Designing a Nanobody Against a TonB C-Terminal Domain

This site poses a mixed chemical problem: acidic loops, exposed backbone and hydrophobic side chains lie close together, and a binder must accommodate them all. The target is a TonB C-terminal domain-containing protein from the Klebsiella/Raoultella group.

Target sequence: MKIPIILLAVALAGCSARPVNTIKFPDRAYQYGVYGTVHVQYDVSNDGRIENIVVNDDDEGFFTKQIVNDMKHWRLEKGHPKKAQKLIVAFERDRVRAKGGFLEN

Starting nanobody: QVQLVESGGGLVQAGGSLRLSCTASGYTFNIQRMAWYRQAPGKERELVAAIYLNGFAIYADSVKGRFTISRDNTKNTVSLQMDSLKPEDTAVYYCNAKQEDYGEWPTYKFWGQGTQVTVSS

The predicted pose of the binder on its target:
């Protein structure tokens, strides 16, 4: 079974062997055919890490764990701390889409 | 825009049954999830059951085994069969729908006006 993955590339030079700053479609939601859109608020630390993640509109609890786990691995440019950044993540049949403060859809 | 119309509420004795119905009308494309919520006096609104377009359903622990949610995707109707009703089930029941529009952000949410369910001892 192929699970859709969104590639939320941070505009940093170079490529890695795996995408950086991605959010995967959670396996359980994908298997059950559970789709939906959630709203995420987060902070960016001075070290370019994601902190204080809050996920809203995940009423049945399918997406939050995956989002939090994935965003903890995000790496942004150091020295540019930000607060109360917003990200909208849509889990669709064939893809995961995002629109937010560092990427526009 | 989507409008939701509930029906089927009323007064019933404990142990009895009711069937709630809710029909979505208007631009009903891609209503991914329909749900029933309830709110008793002095309490916060709580999820009772939700059902996704493919039929996958989720229930609050307090109603599992007693309530059954179903939907008719051709009529955009969601139903809640409520069996073995208890006085604690007394509340206003609200229909809720989440519509995903792939060309727009964010999701559209719609609520019905609510229907009263009263369970007497």
């Amino acid at each position: 079974m192929k699970i859709p993955i969104i590639l939320l590339a941070v505009a940093l030079a170079g490529c890695s062997a795996r995408p950086v700053n991605t959010i995967k479609f959670p396996d359980r939601a994908y298997q059950y055919g559970v789709y939906g859109t959630v709203h995420v608020q987060y902070d960016v630390s001075n070290d370019g890490r994601i902190e204080n993640i809050v996920v809203n509109d995940d009423d049945e609890g399918f997406f939050t764990k995956q989002i939090v786990n994935d965003m903890k691995h995000w790496r942004l440019e150091k020295g540019h701390p930000k607060k109360a950044q917003k990200l909208i993540v849509a889990f669709e049949r064939d893809r995961v889409r995002a629109k937010g403060g560092f990427l526009e859809n | 825009q989507v409008q939701l119309v509930e029906s089927g509420g009323g007064l019933v004795q404990a142990g009895g049954s009711l069937r709630l119905s809710c029909t979505a009308s208007g631009y009903t494309f891609n209503i991914q999830r329909m749900a029933w919520y309830r709110q008793a006096p002095g309490k916060e609104r709580e999820l009772v059951a939700a059902i996704y377009l493919n039929g996958f359903a989720i229930y609050a622990d307090s109603v599992k085994g007693r309530f059954t949610i179903s939907r008719d995707n051709t009529k955009n109707t969601v139903s809640l069969q409520m069996d073995s009703l208890k006085p604690e089930d007394t509340a206003v029941y609200y229909c809720n729908a989440k519509q995903e529009d792939y060309g727009e952000w964010p999701t559209y949410k719609f609520w019905g006006q609510g229907t009263q369910v009263t369970v007497s001892s």

All structures here are modelled, and every verdict on binding is a prediction drawn from them, not a measurement. Numbering runs sequentially along each chain, without antibody conventions. Edited residues always belong to the binder. Each variant is made from, and compared with, the best design so far, called the incumbent.

1. Problem: Is the Pro106 to Gly variant predicted to be the better binder? Solution: Yes, by far, and it becomes the incumbent. Neither residue at this CDR3 position touches the target steadily. Binder Tyr102 gains contact with target Ala90, while binder Arg33 loses its salt bridge to target Asp59. Glycine may let the loop settle better, but the contacts alone do not explain the gain.

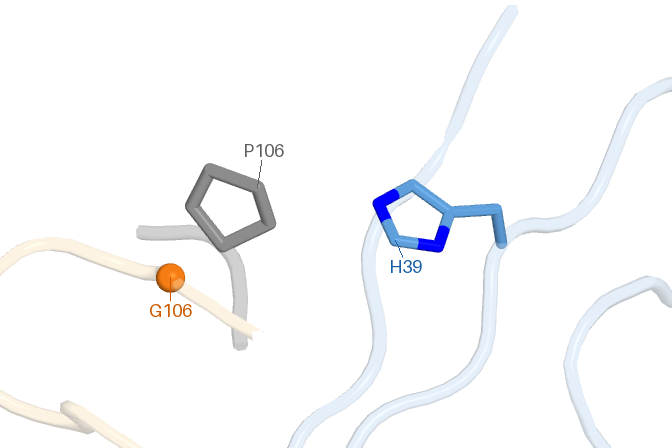
Pro106 to Gly near target His39, with the old side chain gray, the new one orange and target residues blue. In every panel, a dashed line is a polar contact in that particular model; some don't hold up in repeat predictions, and the text doesn't count them.

2. Problem: Would Asn54 to Gly with Phe56 to Tyr make predicted binding worse or better? Solution: Neither, so the incumbent stays. In CDR2, glycine gives up a hydrogen bond to the backbone of target Tyr32. Tyrosine keeps the ring's contacts with target Tyr32, Val34 and Phe62 and adds a hydrogen bond to Arg28. Loss and gain may cancel.

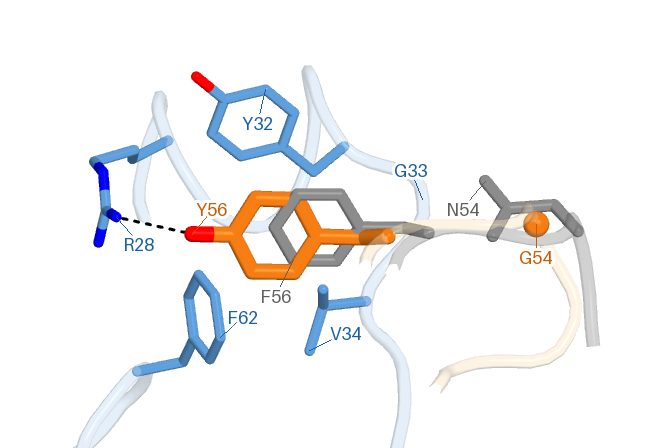
Phe56 to Tyr and Asn54 to Gly, with target Arg28, Tyr32, Val34 and Phe62.

3. Problem: Should the Arg33 to Asp variant bind less or more avidly than the incumbent? Solution: Far less, the prediction says. This CDR1 arginine lies against target Asp59 and forms a salt bridge with Glu60. With aspartate, no reliable bound arrangement emerges, plausibly because an acid now faces two acids.

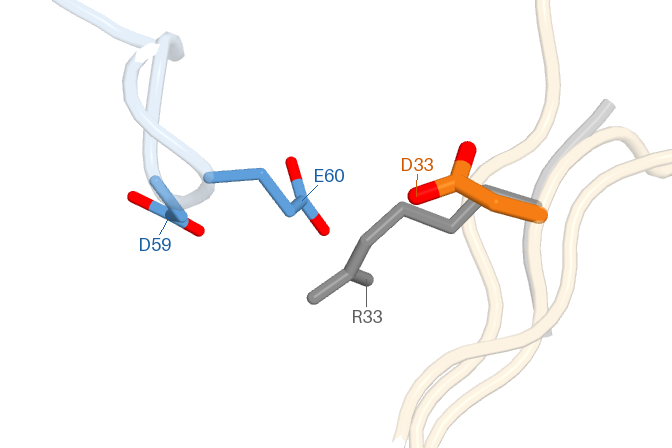
Arg33 to Asp beside target Asp59 and Glu60.

4. Problem: Is Lys98 to Phe predicted to improve binding? Solution: No, it is predicted far worse. The CDR3 lysine donates a hydrogen bond to the backbone of target Asp57. Phenylalanine merely rests against target Asp59, offering neither a donor nor a positive charge, which likely suits this acidic loop poorly.

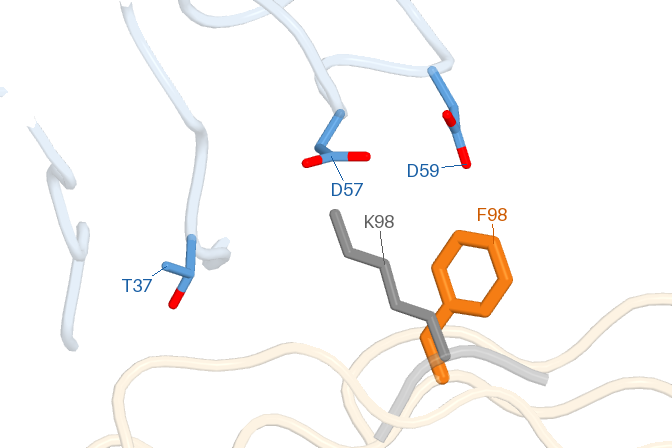
Lys98 to Phe with target Thr37, Asp57 and Asp59.

5. Problem: Would Tyr52 to Ser with Thr107 to Arg weaken or strengthen modelled binding? Solution: Weaken it greatly. In CDR2, serine bonds to the backbone of target Tyr32 but loses tyrosine's contact with Val34 and hydrogen bond to Glu60. In CDR3, arginine trades contact with target Thr37 for a salt bridge to Asp57. Binder Asn54 and Lys98 also lose their bonds to the target backbone. Either edit could be responsible.

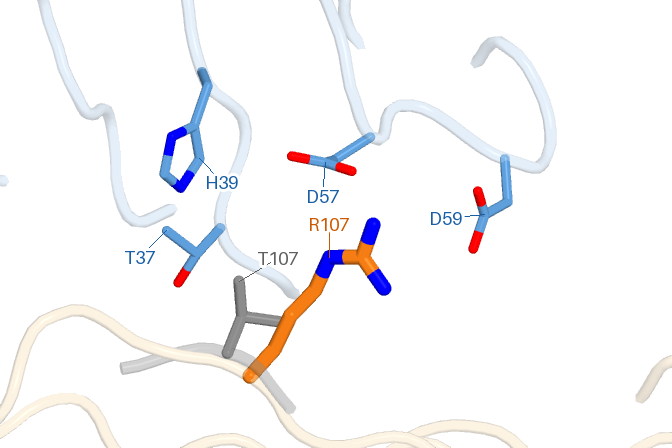
Thr107 to Arg with target Thr37, His39, Asp57 and Asp59.

6. Problem: Is the Trp105 to Asp variant expected to bind less or more avidly? Solution: Far less. The CDR3 tryptophan spreads across target Ile88, Ala90, Arg97, Ala98 and Lys99, whereas aspartate leaves the model without a convincing complex. Despite its two basic residues, this patch seems to need a broad nonpolar partner.

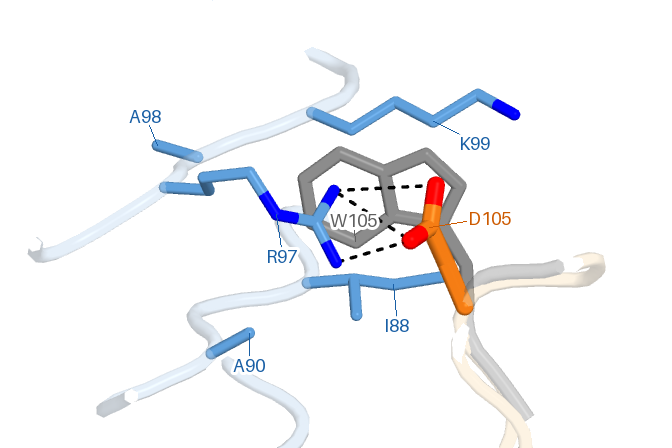
Trp105 to Asp with target Ile88, Ala90 and Arg97 through Lys99.

7. Problem: Does Lys109 to Arg give the better predicted binder? Solution: Yes, and it becomes the incumbent. The CDR3 lysine forms salt bridges with target Asp57 and Asp59. Arginine keeps the Asp59 bridge and hydrogen-bonds to the Asp57 backbone. Its broad guanidinium group may engage this loop better while preserving the charge.

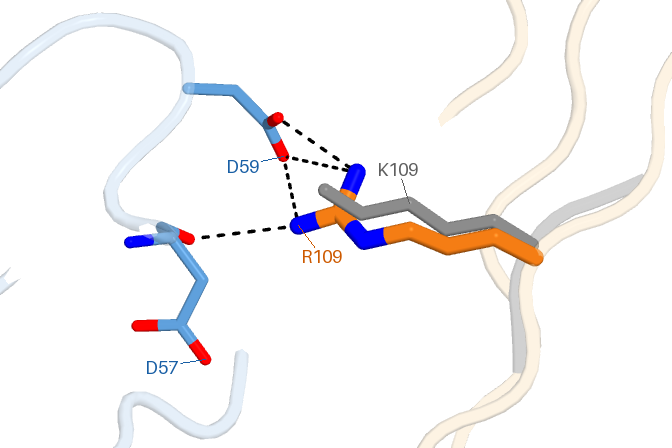
Lys109 to Arg beside target Asp57 and Asp59.

8. Problem: Would Gln32 to Leu with Phe56 to Gly make predicted binding worse or better? Solution: Far worse. In CDR1, leucine rests on target Tyr35 as glutamine does. Glycine, however, abandons target Val34 and Phe62 and only grazes Tyr32. The missing ring is the likelier cause, though the edits are not separated.

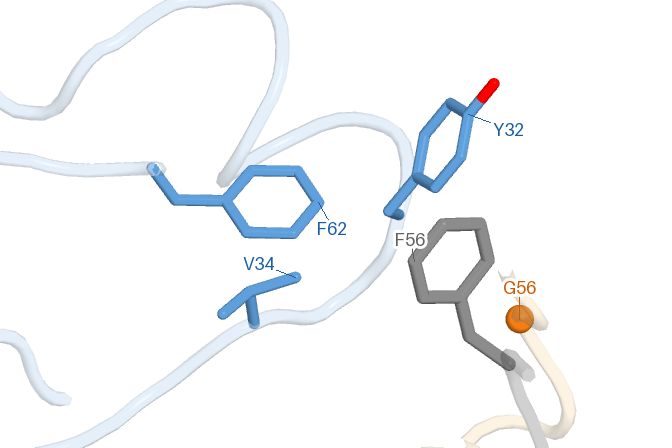
Phe56 to Gly with target Tyr32, Val34 and Phe62.

9. Problem: Should the Glu100 to Asp variant bind less or more avidly? Solution: About equally, by prediction, so the incumbent stays. Both acids at this CDR3 position touch target Gly36 and Thr37 and hydrogen-bond to the threonine's backbone and side chain. The shorter reach appears sufficient.

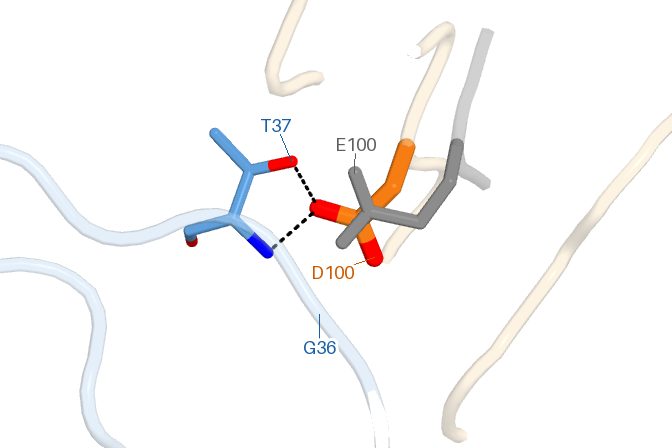
Glu100 to Asp with target Gly36 and Thr37.

10. Problem: Is the variant with Glu100 to Ser and Trp105 to Tyr predicted to be better? Solution: No, worse. Serine loses both hydrogen bonds to target Thr37. Tyrosine covers the same target residues as tryptophan and adds hydrogen bonds to Arg97 and the Ala98 backbone. The lost bonds, the smaller ring or both may account for the decline.

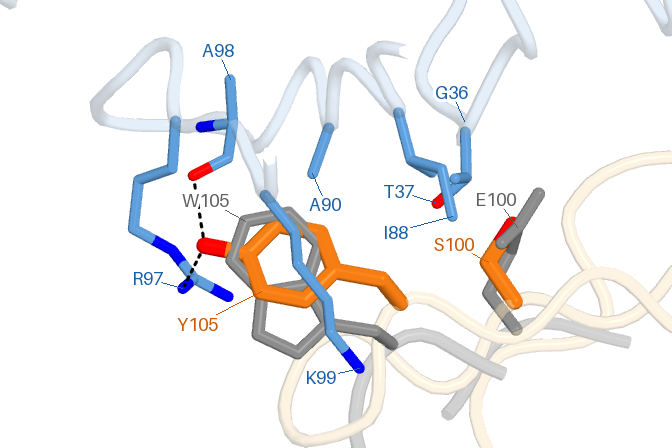
Trp105 to Tyr and Glu100 to Ser, with target Thr37, Ile88, Ala90, Arg97 and Ala98.

11. Problem: Would Glu100 to Tyr with Tyr102 to Glu weaken or strengthen modelled binding? Solution: Weaken it. Tyr100 touches target Thr37 and Ala90 but makes no hydrogen bonds. Glu102, also in CDR3, gains salt bridges to target Arg95 and Arg97, yet loses hydrogen bonds to the Gly36 and Arg97 backbones and approaches the like-charged Glu92. The new bridges apparently cannot cover these costs.

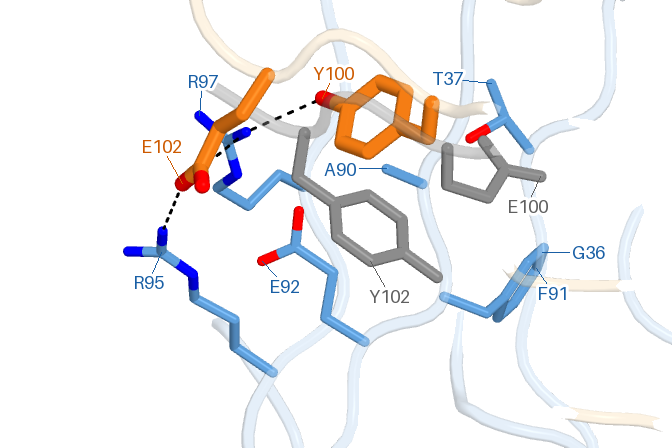
Tyr102 to Glu and Glu100 to Tyr, with target Thr37, Ala90, Glu92, Arg95 and Arg97.

12. Problem: Is the Tyr52 to Phe variant expected to bind less or more avidly? Solution: Less. The ring still touches target Val34 and Glu60 and now reaches Phe62, but the hydrogen bond to Glu60 disappears. This single edit suggests that the hydroxyl matters.

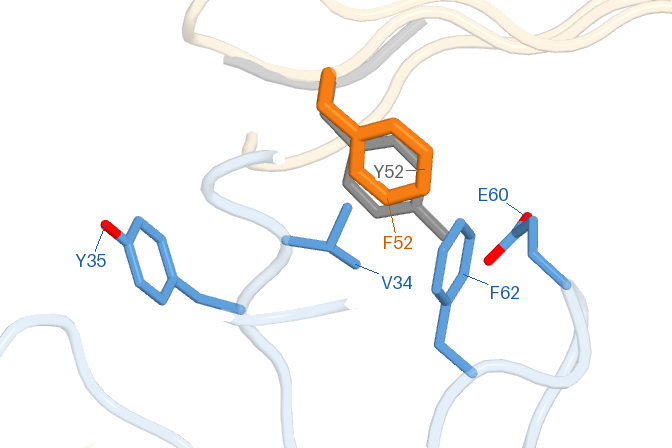
Tyr52 to Phe with target Val34, Glu60 and Phe62.

13. Problem: Does Asn54 to Ser with Tyr102 to Phe give the better predicted binder? Solution: Yes, and both edits join the incumbent. Serine keeps the hydrogen bond to the backbone of target Tyr32 and adds one to Gly33. Phenylalanine loses the bond to target Gly36 but lies against Tyr35 and Gly36 as well as Ala90 and Glu92, keeping its backbone bond to Arg97. Either edit may supply the gain.

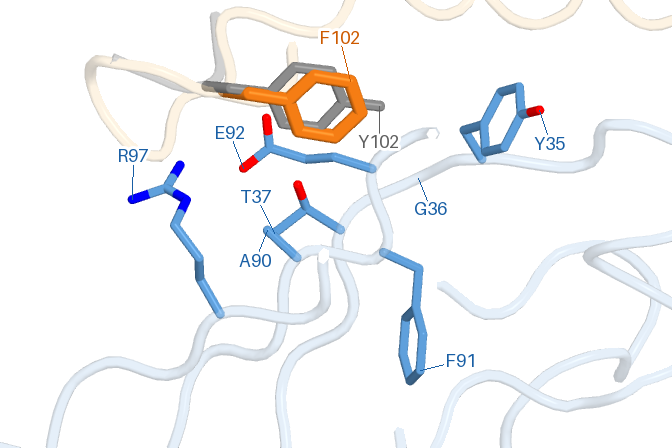
Tyr102 to Phe with target Tyr35, Gly36, Ala90, Glu92 and Arg97.

14. Problem: Would Glu100 to Asp with Gly103 to Ser make predicted binding worse or better? Solution: Neither, so the incumbent stays. Aspartate holds the backbone of target Thr37 but loses the bond to its side chain. In CDR3, Ser103 adds a backbone hydrogen bond to target Lys99, while binder Lys98 swaps its salt bridge with target Asp59 for a bond to the Thr37 backbone. These shifts seem to balance.

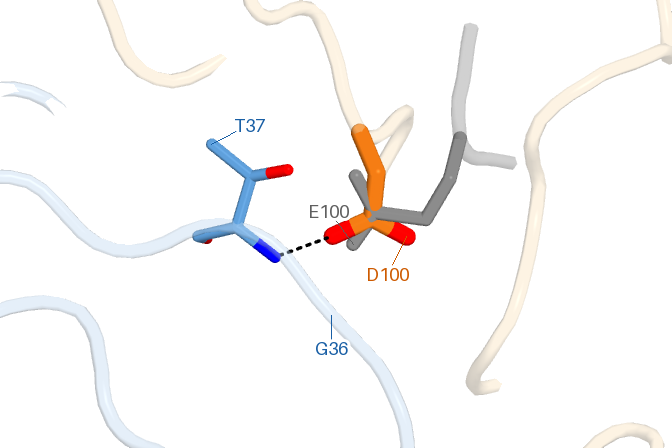
Glu100 to Asp beside target Gly36 and Thr37.

15. Problem: Should Gly103 to Ser alone make binding less or more avid? Solution: The prediction is about level, and the edit is not kept. Both residues only brush target Arg97, and the bond to Lys99 does not recur.

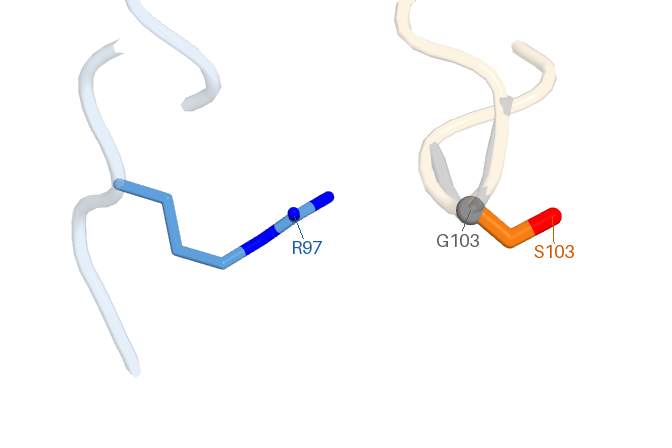
Gly103 to Ser near target Arg97.

16. Problem: Is the variant with Gln32 to Asn and Trp105 to Leu predicted to be better? Solution: No, worse. Asparagine replaces packing against target Tyr35 with a hydrogen bond to its backbone. Leucine keeps target Ile88, Ala98 and Lys99 but misses Ala90 and Arg97, and binder Glu100 loses its bond to the backbone of target Thr37. Reduced coverage is a plausible cause, though neither edit is isolated.

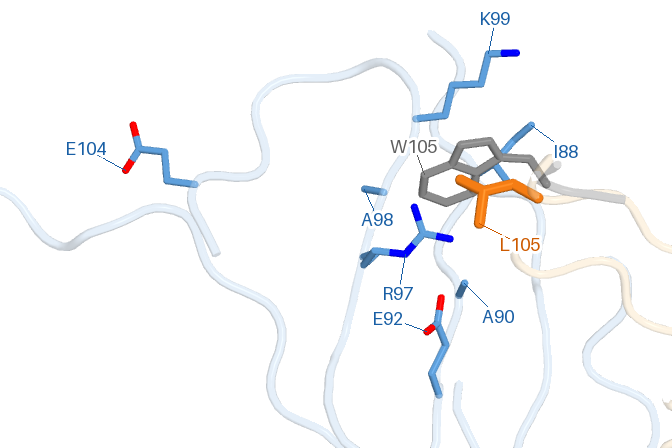
Trp105 to Leu with target Ile88, Ala90 and Arg97 through Lys99.

17. Problem: Would Glu100 to Asp alone weaken or strengthen this incumbent's modelled binding? Solution: Neither, and glutamate stays. Aspartate keeps the bond to the backbone of target Thr37 but not its side chain. Binder Lys98 again trades target Asp59 for the Thr37 backbone, perhaps compensating.

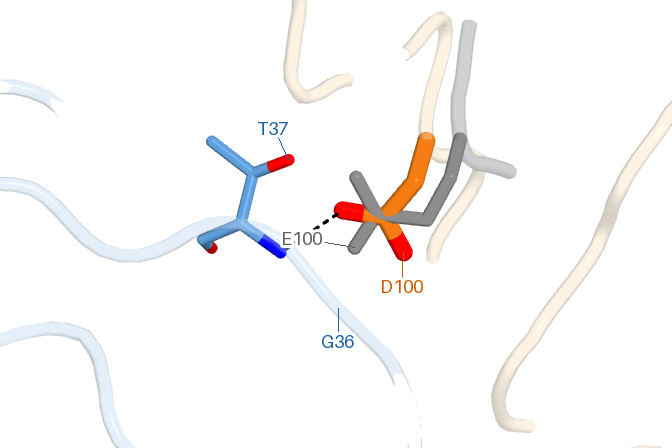
Glu100 to Asp next to target Gly36 and Thr37.

The best design is variant 13, carrying Asn54 to Ser, Tyr102 to Phe, Pro106 to Gly and Lys109 to Arg. It is predicted to bind far better than the starting nanobody, with a confidently modelled interface.

Final sequence: QVQLVESGGGLVQAGGSLRLSCTASGYTFNIQRMAWYRQAPGKERELVAAIYLSGFAIYADSVKGRFTISRDNTKNTVSLQMDSLKPEDTAVYYCNAKQEDFGEWGTYRFWGQGTQVTVSS

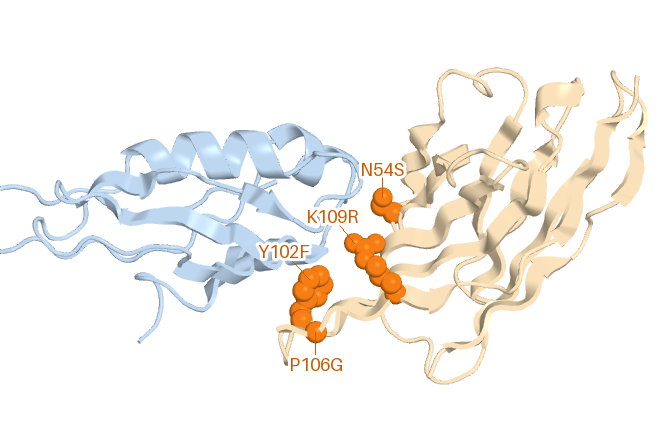
The final complex, with the target pale blue, the binder pale orange and side chains that differ from the start as orange spheres.

What does this target want? The predictions favor positive side chains at binder positions 33, 98 and 109, facing target Asp57, Asp59 and Glu60, with arginine preferred at 109. They favor tryptophan at 105 across the patch around target Ile88 and Ala90, and tyrosine at 52 to bond with target Glu60. Less certainly, since these edits come in pairs, they favor aromatic rings at 56 and 102 and serine at 54. Either acid serves at 100 to hold the backbone of target Thr37, and glycine is strongly preferred to proline at 106. The predictions argue against acids at 33 or 105, phenylalanine at 52 or 98, and giving up established packing and hydrogen bonds for new salt bridges.